Side-chain preferences of an antibody Fv against a winged helix-turn-helix regulator

An arginine on a β-strand marked the binding site, a positive charge beside a helix bearing two glutamates. The target was a winged helix-turn-helix transcriptional regulator from Pseudomonadota, possibly a single domain of it. All structures and binding outcomes described here came from prediction, and none was measured.

Target sequence: MKAIAHPLRLKILCVLGEDQVSVQEIVEAVGTSQSNISQHLAILRDKGILSARKDANRVFYRVSDRRTLRLILLMREVFCGIPAPT

Starting Fv: VH: QVHLVQSGSELKKPGASVKVSCKASGYTDDYYLIKWVRQAPGQGLEWMGWIKTLFDESAYAQGFTGRFVFSLDTSVDTAFLEISSLKTEDTGIYYCATTPIPLGGGSSEIAYEKEVWGRGTLVTVSS VL: QSVLTQPPSASGTPGQSVNISCSGSSSNIGAMDVYWYQQLPGTAPKLLIYRDDQRRSGVPDRFSGSKSDTSASLAISGLRSEDEADYYCATLDSSTALGLFGGGTKLTVL

Co-folded model of the target and the binder:
Amino acid sequence: MKAIAHPLRLKILCVLGEDQVSVQEIVEAVGTSQSNISQHLAILRDKGILSARKDANRVFYRVSDRRTLRLILLMREVFCGIPAPT
Amino acid sequence: QVHLVQSGSELKKPGASVKVSCKASGYTDDYYLIKWVRQAPGQGLEWMGWIKTLFDESAYAQGFTGRFVFSLDTSVDTAFLEISSLKTEDTGIYYCATTPIPLGGGSSEIAYEKEVWGRGTLVTVSS
Amino acid sequence: QSVLTQPPSASGTPGQSVNISCSGSSSNIGAMDVYWYQQLPGTAPKLLIYRDDQRRSGVPDRFSGSKSDTSASLAISGLRSEDEADYYCATLDSSTALGLFGGGTKLTVL
Repeated sequence: MKAIAHPLRLKILCVLGEDQVSVQEIVEAVGTSQSNISQHLAILRDKGILSARKDANRVFYRVSDRRTLRLILLMREVFCGIPAPT
Repeated sequence: QVHLVQSGSELKKPGASVKVSCKASGYTDDYYLIKWVRQAPGQGLEWMGWIKTLFDESAYAQGFTGRFVFSLDTSVDTAFLEISSLKTEDTGIYYCATTPIPLGGGSSEIAYEKEVWGRGTLVTVSS
Repeated sequence: QSVLTQPPSASGTPGQSVNISCSGSSSNIGAMDVYWYQQLPGTAPKLLIYRDDQRRSGVPDRFSGSKSDTSASLAISGLRSEDEADYYCATLDSSTALGLFGGGTKLTVL
């Protein structure tokens, strides 16, 4: 609950959907410093909401599991105005 | 494919205002980023900043935080750049460029393959 | 303050190769993806390379990008007369998430 109550972490979760997204793409979509984004991604990972994968020199994040993903997709619809997939 | 249509050339005197439009057509994504770029005569490209449909936010590069205002009218898929208190050094070509915001929804899509630019709007400011 | 430095000009003869350098810092090229743009005279810029080294669809494979530490390079092999243009590197400032352009390089094919 507390992990997703932060305004910036909410924006990050709005950008993340069913697929993985790189840190670069999150910085571009959210529009704040890379260090600030990375700090909040680490919090979400440590809470088990996100998982990270390194591919060469890039780090990708995705939602950890299916039940968490359902919660986030609903949150995206309610708070970000992004319709859930049918 | 997305197309960006920019408004026509403007000839203004110092102290006036101008509003440049950038209309998107053919867009299938609900959320995108509009970037504004200035090119003074004979000079290079200069990022002015951006405005996004997601979160209704904008940001301005240093040097563009005063007289320059980005806005969106999503009902007609049009972005605007307004420049007030025009100076002769504001003379140049103003480009808009857009990409989709990468949002999850099934499969990843490379937003950079969808980047498009308008043809530019010449703004001339002279006495 | 973030600055991307490019040579103001470059030249080569048809069939040769040319490299256009782009020097930045740890807060931009060292942290963020590099993009390369081509601007033909009188036209809008066109994105050639993204994610440091990925060619956009329709870009010939004689264009290639690379990055090492805080510098990037655009290589153009098999030069052709239609390659005469201005070339810009671009990236993000990692502290502001705002774009940066290099000063541009005018390529002449002799």

Numbering is sequential along each chain. H: and L: mark the binder's heavy and light chains, and target residues have no prefix. In the starting model, L:Asp33 and L:Asp52 paired with the arginine, Arg58, while L:Arg51 paired with Glu25 and H:Glu57 with Lys11. Each trial was compared with its parent, the best design up to that point.

1. Changing H:tyrosine 112 to histidine, L:methionine 32 to tyrosine and L:arginine 51 to glutamine sent computed binding sharply down. In the parent, L:Met32 lay against Gln24 and Val27, L:Arg51 formed its salt bridge with Glu25, and H:Tyr112 only grazed the target. The variant could not be placed reliably, so lost charge pairing and crowding by the new ring remained conjectures.

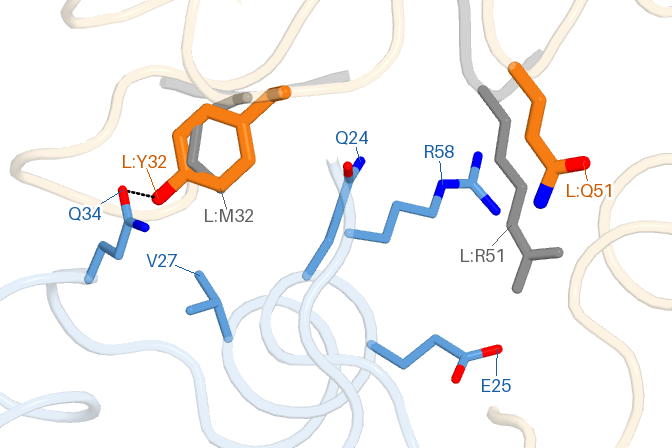
L:methionine 32 to tyrosine and L:arginine 51 to glutamine, with old side chains gray, new ones orange, and target residues including Gln24, Glu25, Val27 and Arg58 blue. The close-ups each come from a single predicted structure, whose polar contacts are dashed; some don't hold up in repeat predictions, and the text doesn't count them.

2. The combination of H:leucine 103 to valine, L:arginine 51 to glutamate and L:aspartate 52 to tyrosine was predicted to be very harmful. H:Leu103 had rested on Val15 and Ile82, and the light-chain pair had complemented the charges of Glu25 and Arg58. No dependable pose emerged, although an acid facing Glu25 would plausibly have turned attraction into repulsion.

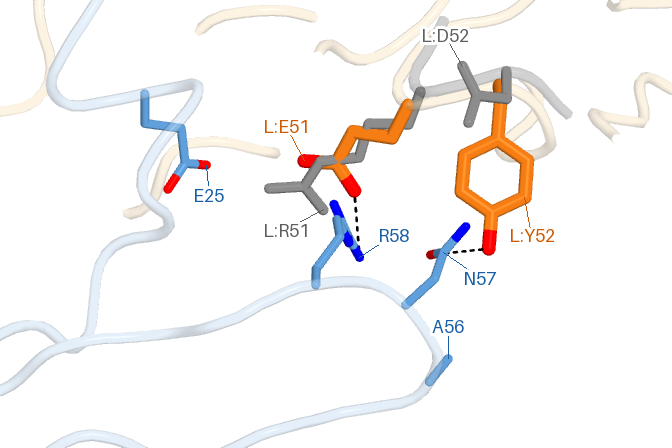
L:arginine 51 to glutamate and L:aspartate 52 to tyrosine, with Glu25 and Arg58.

3. With L:leucine 92 changed to tyrosine, the modelled interface improved. Both side chains lay against Glu28, but the ring may have offered a broader surface to the glutamate's aliphatic stem. Nearby, Gln24 exchanged its hydrogen bonds to L:Tyr35 and the L:Asp33 backbone for a bond to the L:Ala31 backbone, and L:Asp33 came close to the like charges of Glu25 and Glu28. The tyrosine was carried forward.

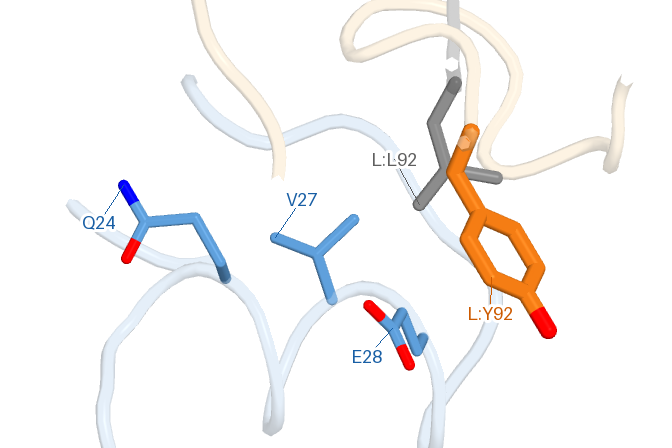
L:leucine 92 to tyrosine, with Gln24, Val27 and Glu28.

4. Changing H:tyrosine 112 to methionine, L:tyrosine 35 to leucine and L:serine 95 to threonine was computed to be strongly unfavorable. In the new parent, H:Tyr112 hydrogen-bonded to Glu25 and L:Tyr35 to Glu28, whereas L:Ser95 merely brushed Ser33. Methionine and leucine side chains cannot donate such bonds, a likely cost, though the variant gave no trustworthy structure to confirm it.

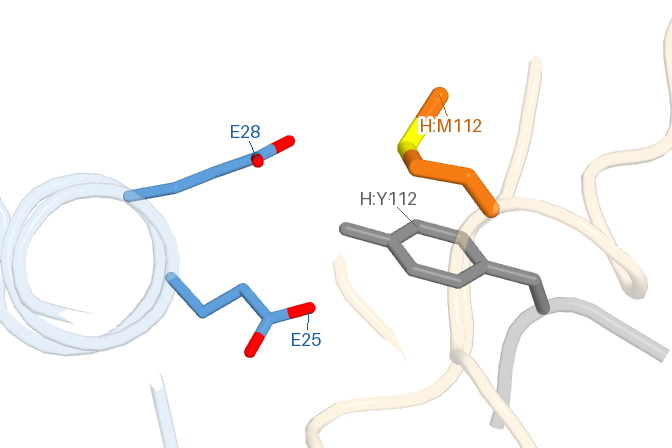
H:tyrosine 112 to methionine, with Glu25 and Glu28.

5. After the changes H:threonine 99 to arginine, H:proline 102 to isoleucine and H:alanine 111 to tyrosine, computed binding went up. Of the old residues, only the proline had touched the target, faintly, at Val15. Now H:Tyr111 hydrogen-bonded to Glu25 as H:Ser108 ceased to, H:Arg99 approached Glu28, and H:Ile102 skimmed Cys14 through Gly17, Arg76 and Ile82. H:Leu103 shifted its packing from Val15 to Val21 and bonded backbone to backbone with Val15 and Gly17. A better-seated loop may explain the gain, which could not be assigned to any one change. All three were kept.

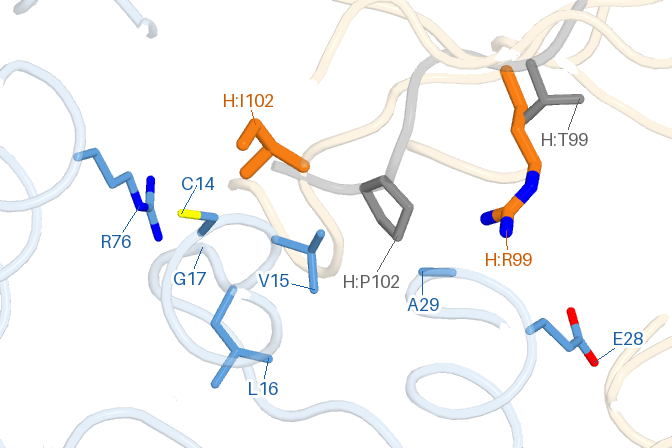
H:proline 102 to isoleucine and H:threonine 99 to arginine, with Val15, Gly17, Glu28 and Ala29.

6. Together, H:tyrosine 31 to valine, H:isoleucine 110 to serine and H:glutamate 113 to glutamine were predicted to be harmless, without benefit. The valine lost the tyrosine's hydrogen bond to the Gly81 backbone and its packing with Ile82, suggesting that these contributed little. The other two positions had no stable contact before or after, and the parent was retained.

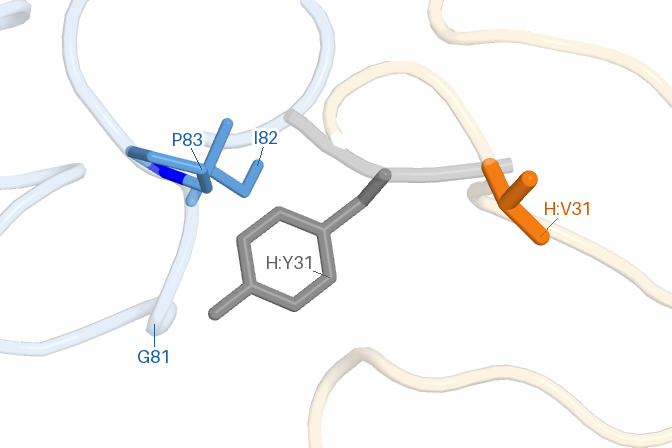
H:tyrosine 31 to valine, with Gly81, Ile82 and Pro83.

7. Changing H:tyrosine 31 to valine, H:glutamate 113 to glutamine and L:glutamine 54 to glutamate left computed binding about level. Here the valine reached Ile82, still without the bond to Gly81. Both charge changes lay outside the steady contacts, which may be why they were tolerated. The parent stayed.

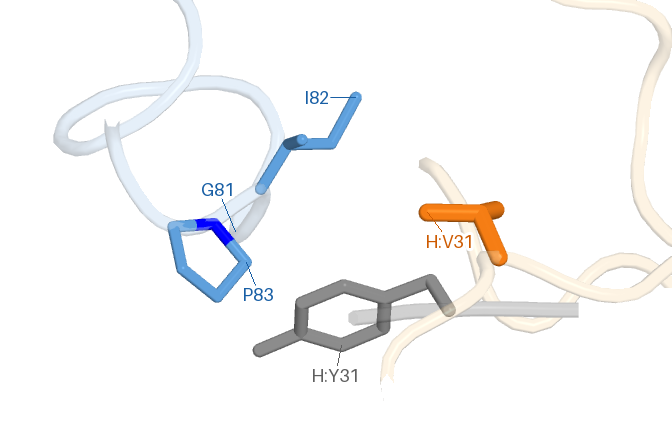
H:tyrosine 31 to valine, beside Gly81, Ile82 and Pro83.

8. The set of H:tyrosine 31 to valine, H:isoleucine 110 to serine and L:glutamine 54 to glutamate was computed to be neutral and was not adopted. Valine again took the tyrosine's place against Ile82, and the other two positions remained unengaged. Elsewhere, H:Phe55 gained packing with Leu10 while L:Asp33 lost it with Gln24.

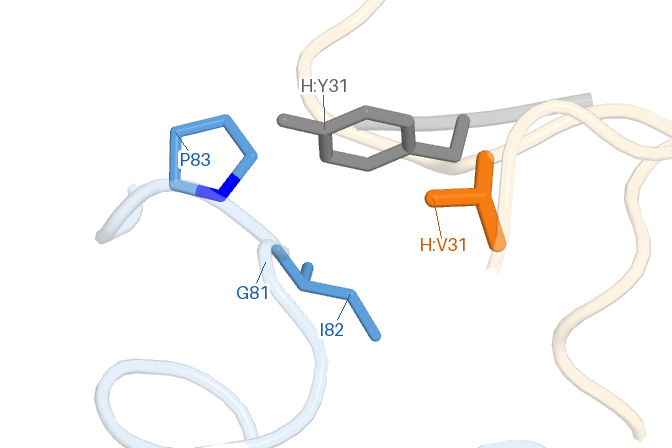
H:tyrosine 31 to valine, with the Gly81 to Pro83 segment.

9. On changing H:glycine 104 to asparagine, L:aspartate 33 to glutamine and L:alanine 97 to valine, the modelled interface deteriorated markedly. The glycine's backbone bonds to Glu18 and Asp19 gave way to glancing contacts elsewhere. L:Gln33 stayed against Gln24 and removed a negative charge near Glu25 and Glu28, but forfeited the salt bridge to Arg58. L:Val97 added Val27 to the alanine's contacts with Gly31 and Thr32. The lost bridge or a disturbed heavy-chain loop could have been responsible.

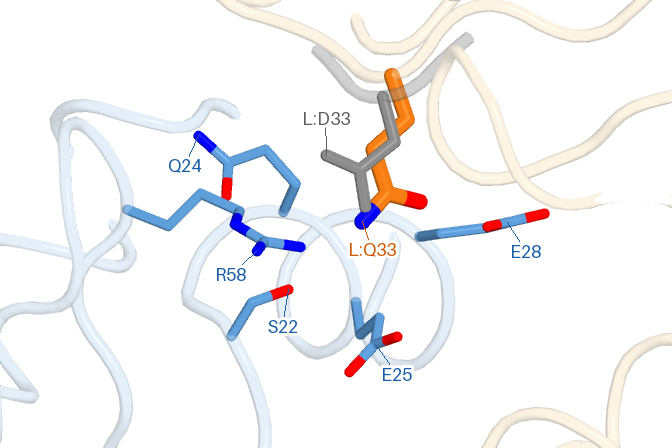
L:aspartate 33 to glutamine, with Gln24, Glu25, Glu28 and Arg58.

10. Combining H:tyrosine 31 to valine, H:glycine 104 to serine and H:glutamate 113 to glutamine was predicted to be helpful, and all three entered the parent. H:Val31 kept Ile82 but not Gly81, H:Ser104 lost the bonds to Glu18 and Asp19, and H:Gln113 made no lasting contact. H:Ile101 settled against Ala29, while H:Leu54 left Ile82. These contacts did not readily explain the gain. Comparison with trials 6 and 7 pointed toward the serine, but it was never tested alone.

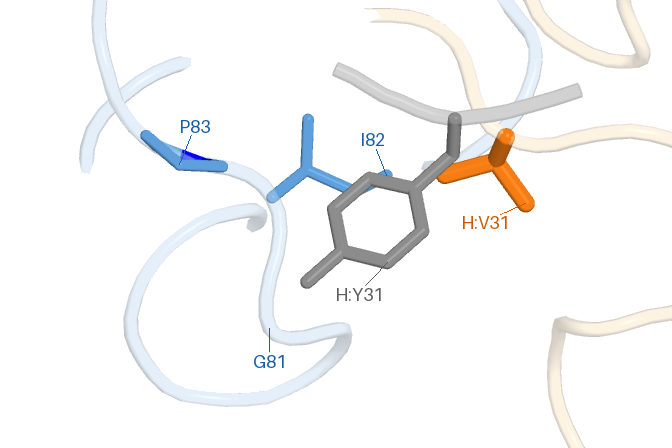
H:tyrosine 31 to valine, shown with Gly81, Ile82 and Pro83.

11. The single change of H:serine 104 to histidine made little difference to computed binding. Where serine had no steady partner, histidine lay against Pro85, and the H:Gly105 backbone bonded to Asp19. H:Leu54 regained Ile82 and H:Phe55 reached Cys80. The added contacts apparently brought no net benefit, and serine remained.

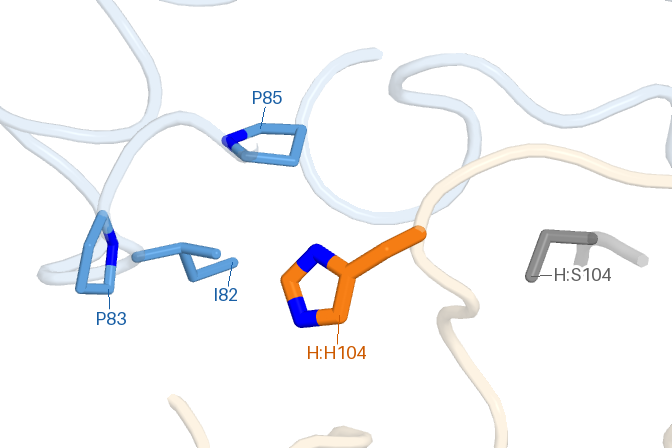
H:serine 104 to histidine, with Ile82, Pro83 and Pro85, the old binder superimposed on the new pose.

12. Changing H:valine 31 to isoleucine was predicted to be harmless but no better. Although larger, isoleucine lost the valine's contact with Ile82, while H:Tyr32, H:Lys52 and L:Arg51 gained packing with Ala29, Val30 and Arg58, respectively. The position again appeared permissive, and valine was retained.

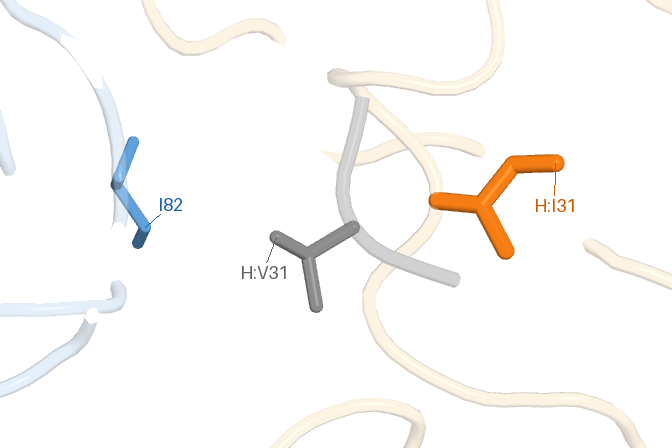
H:valine 31 to isoleucine, with Ile82.

13. With H:serine 107 to tryptophan, L:aspartate 52 to valine and L:serine 95 to alanine, the modelled interface neither improved nor deteriorated. The first and last positions stayed at the margins of Asp19 and Ser33. The valine gave up a salt bridge to Arg58, perhaps affordably because L:Asp33 still paired with that arginine, and H:Tyr112 gained packing with Glu25. The parent was unchanged.

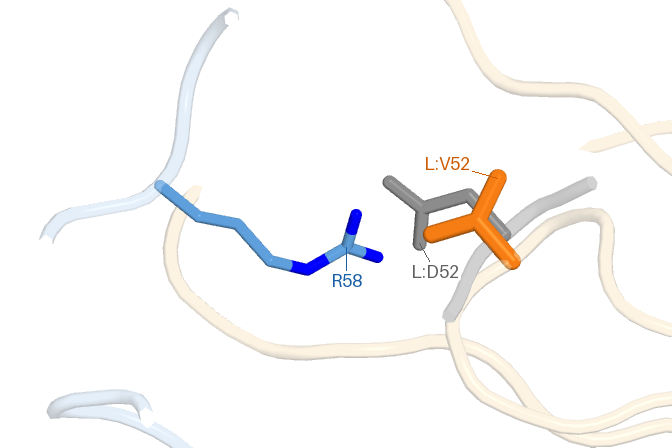
L:aspartate 52 to valine, with Arg58.

14. Changing H:glutamate 57 to serine, H:serine 108 to glycine and L:methionine 32 to leucine was computed to be highly unfavorable. In the parent, H:Glu57 paired with Lys11, H:Ser108 grazed Glu25, and L:Met32 lay across Gln24 and Val27. Loss of charge, a looser loop or the poorer fit of a branched side chain might each have contributed, but no reliable pose was available to examine.

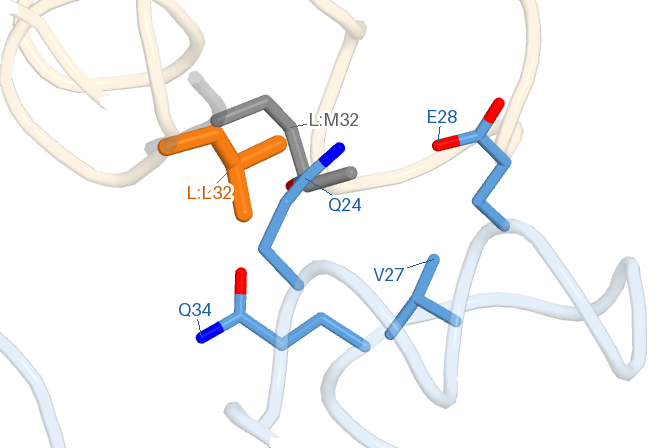
L:methionine 32 to leucine, with Gln24, Val27, Glu28 and Gln34.

15. Following the changes H:glutamate 57 to methionine, H:arginine 99 to tyrosine and H:leucine 103 to tyrosine, computed binding went down steeply. The salt bridge from H:Glu57 to Lys11 became simple packing, and that from H:Arg99 to Glu28 became a hydrogen bond. H:Leu103 had nestled among Val21, Glu25, Ile26 and Ala29, whereas the tyrosine lay against Asp19 and Val21 without the backbone bonds to Val15 and Gly17. The ring may have been too large for that niche, though its effect could not be separated from the lost charges.

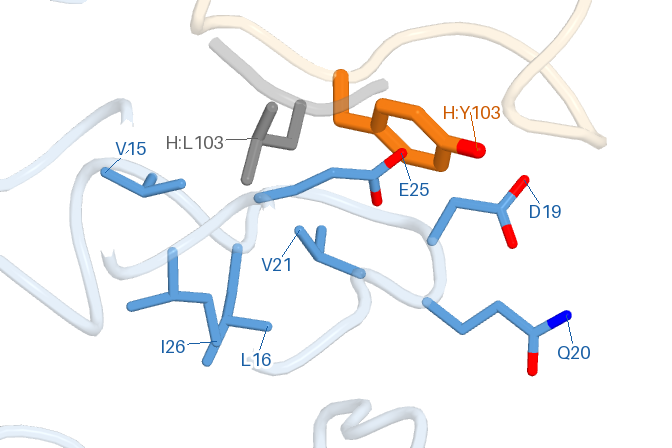
H:leucine 103 to tyrosine, with Val15, Asp19, Val21, Glu25 and Ile26.

The best design was that of trial 10, which also carried the changes from trials 3 and 5. Its interface was modelled with confidence, and its predicted binding was far better than that of the starting Fv.

Final Fv: VH: QVHLVQSGSELKKPGASVKVSCKASGYTDDVYLIKWVRQAPGQGLEWMGWIKTLFDESAYAQGFTGRFVFSLDTSVDTAFLEISSLKTEDTGIYYCATRPIILSGGSSEIYYQKEVWGRGTLVTVSS VL: QSVLTQPPSASGTPGQSVNISCSGSSSNIGAMDVYWYQQLPGTAPKLLIYRDDQRRSGVPDRFSGSKSDTSASLAISGLRSEDEADYYCATYDSSTALGLFGGGTKLTVL

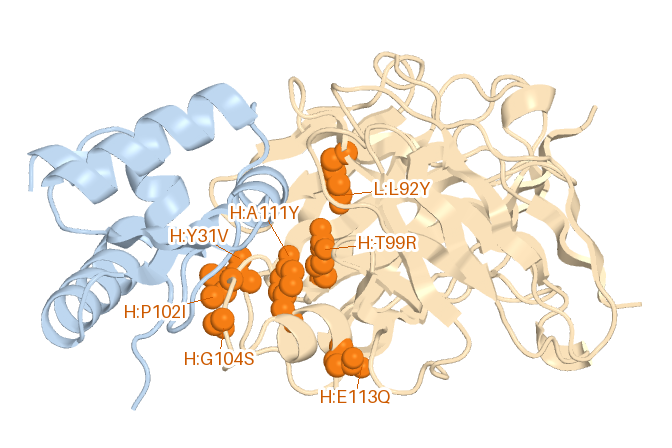
The whole final complex, with the target pale blue, the binder pale orange and side chains that differ from the start as orange spheres.

Overall, the predictions favored a binder that met the acidic helix with arginines and tyrosines: L:Arg51 and H:Tyr112 at Glu25, and H:Arg99, L:Tyr35 and L:Tyr92 at Glu28. Only the benefit of L:Tyr92 was isolated, so the other preferences were inferred from grouped changes. These included acids opposite the target's bases, L:Asp33 for Arg58 and H:Glu57 for Lys11, and a flexible L:Met32 over Gln24 and Val27. They also included an aliphatic H:Leu103 against Val21 and Ile26, with its backbone bonded to Val15 and Gly17.

The models tolerated variation at H:Val31 and L:Asp52, and either serine or histidine in place of H:Gly104. They disfavored combinations that removed the charge of L:Asp33, L:Arg51, H:Glu57 or H:Arg99, took hydrogen-bonding tyrosines away from the glutamates, or reshaped L:Met32 or H:Leu103.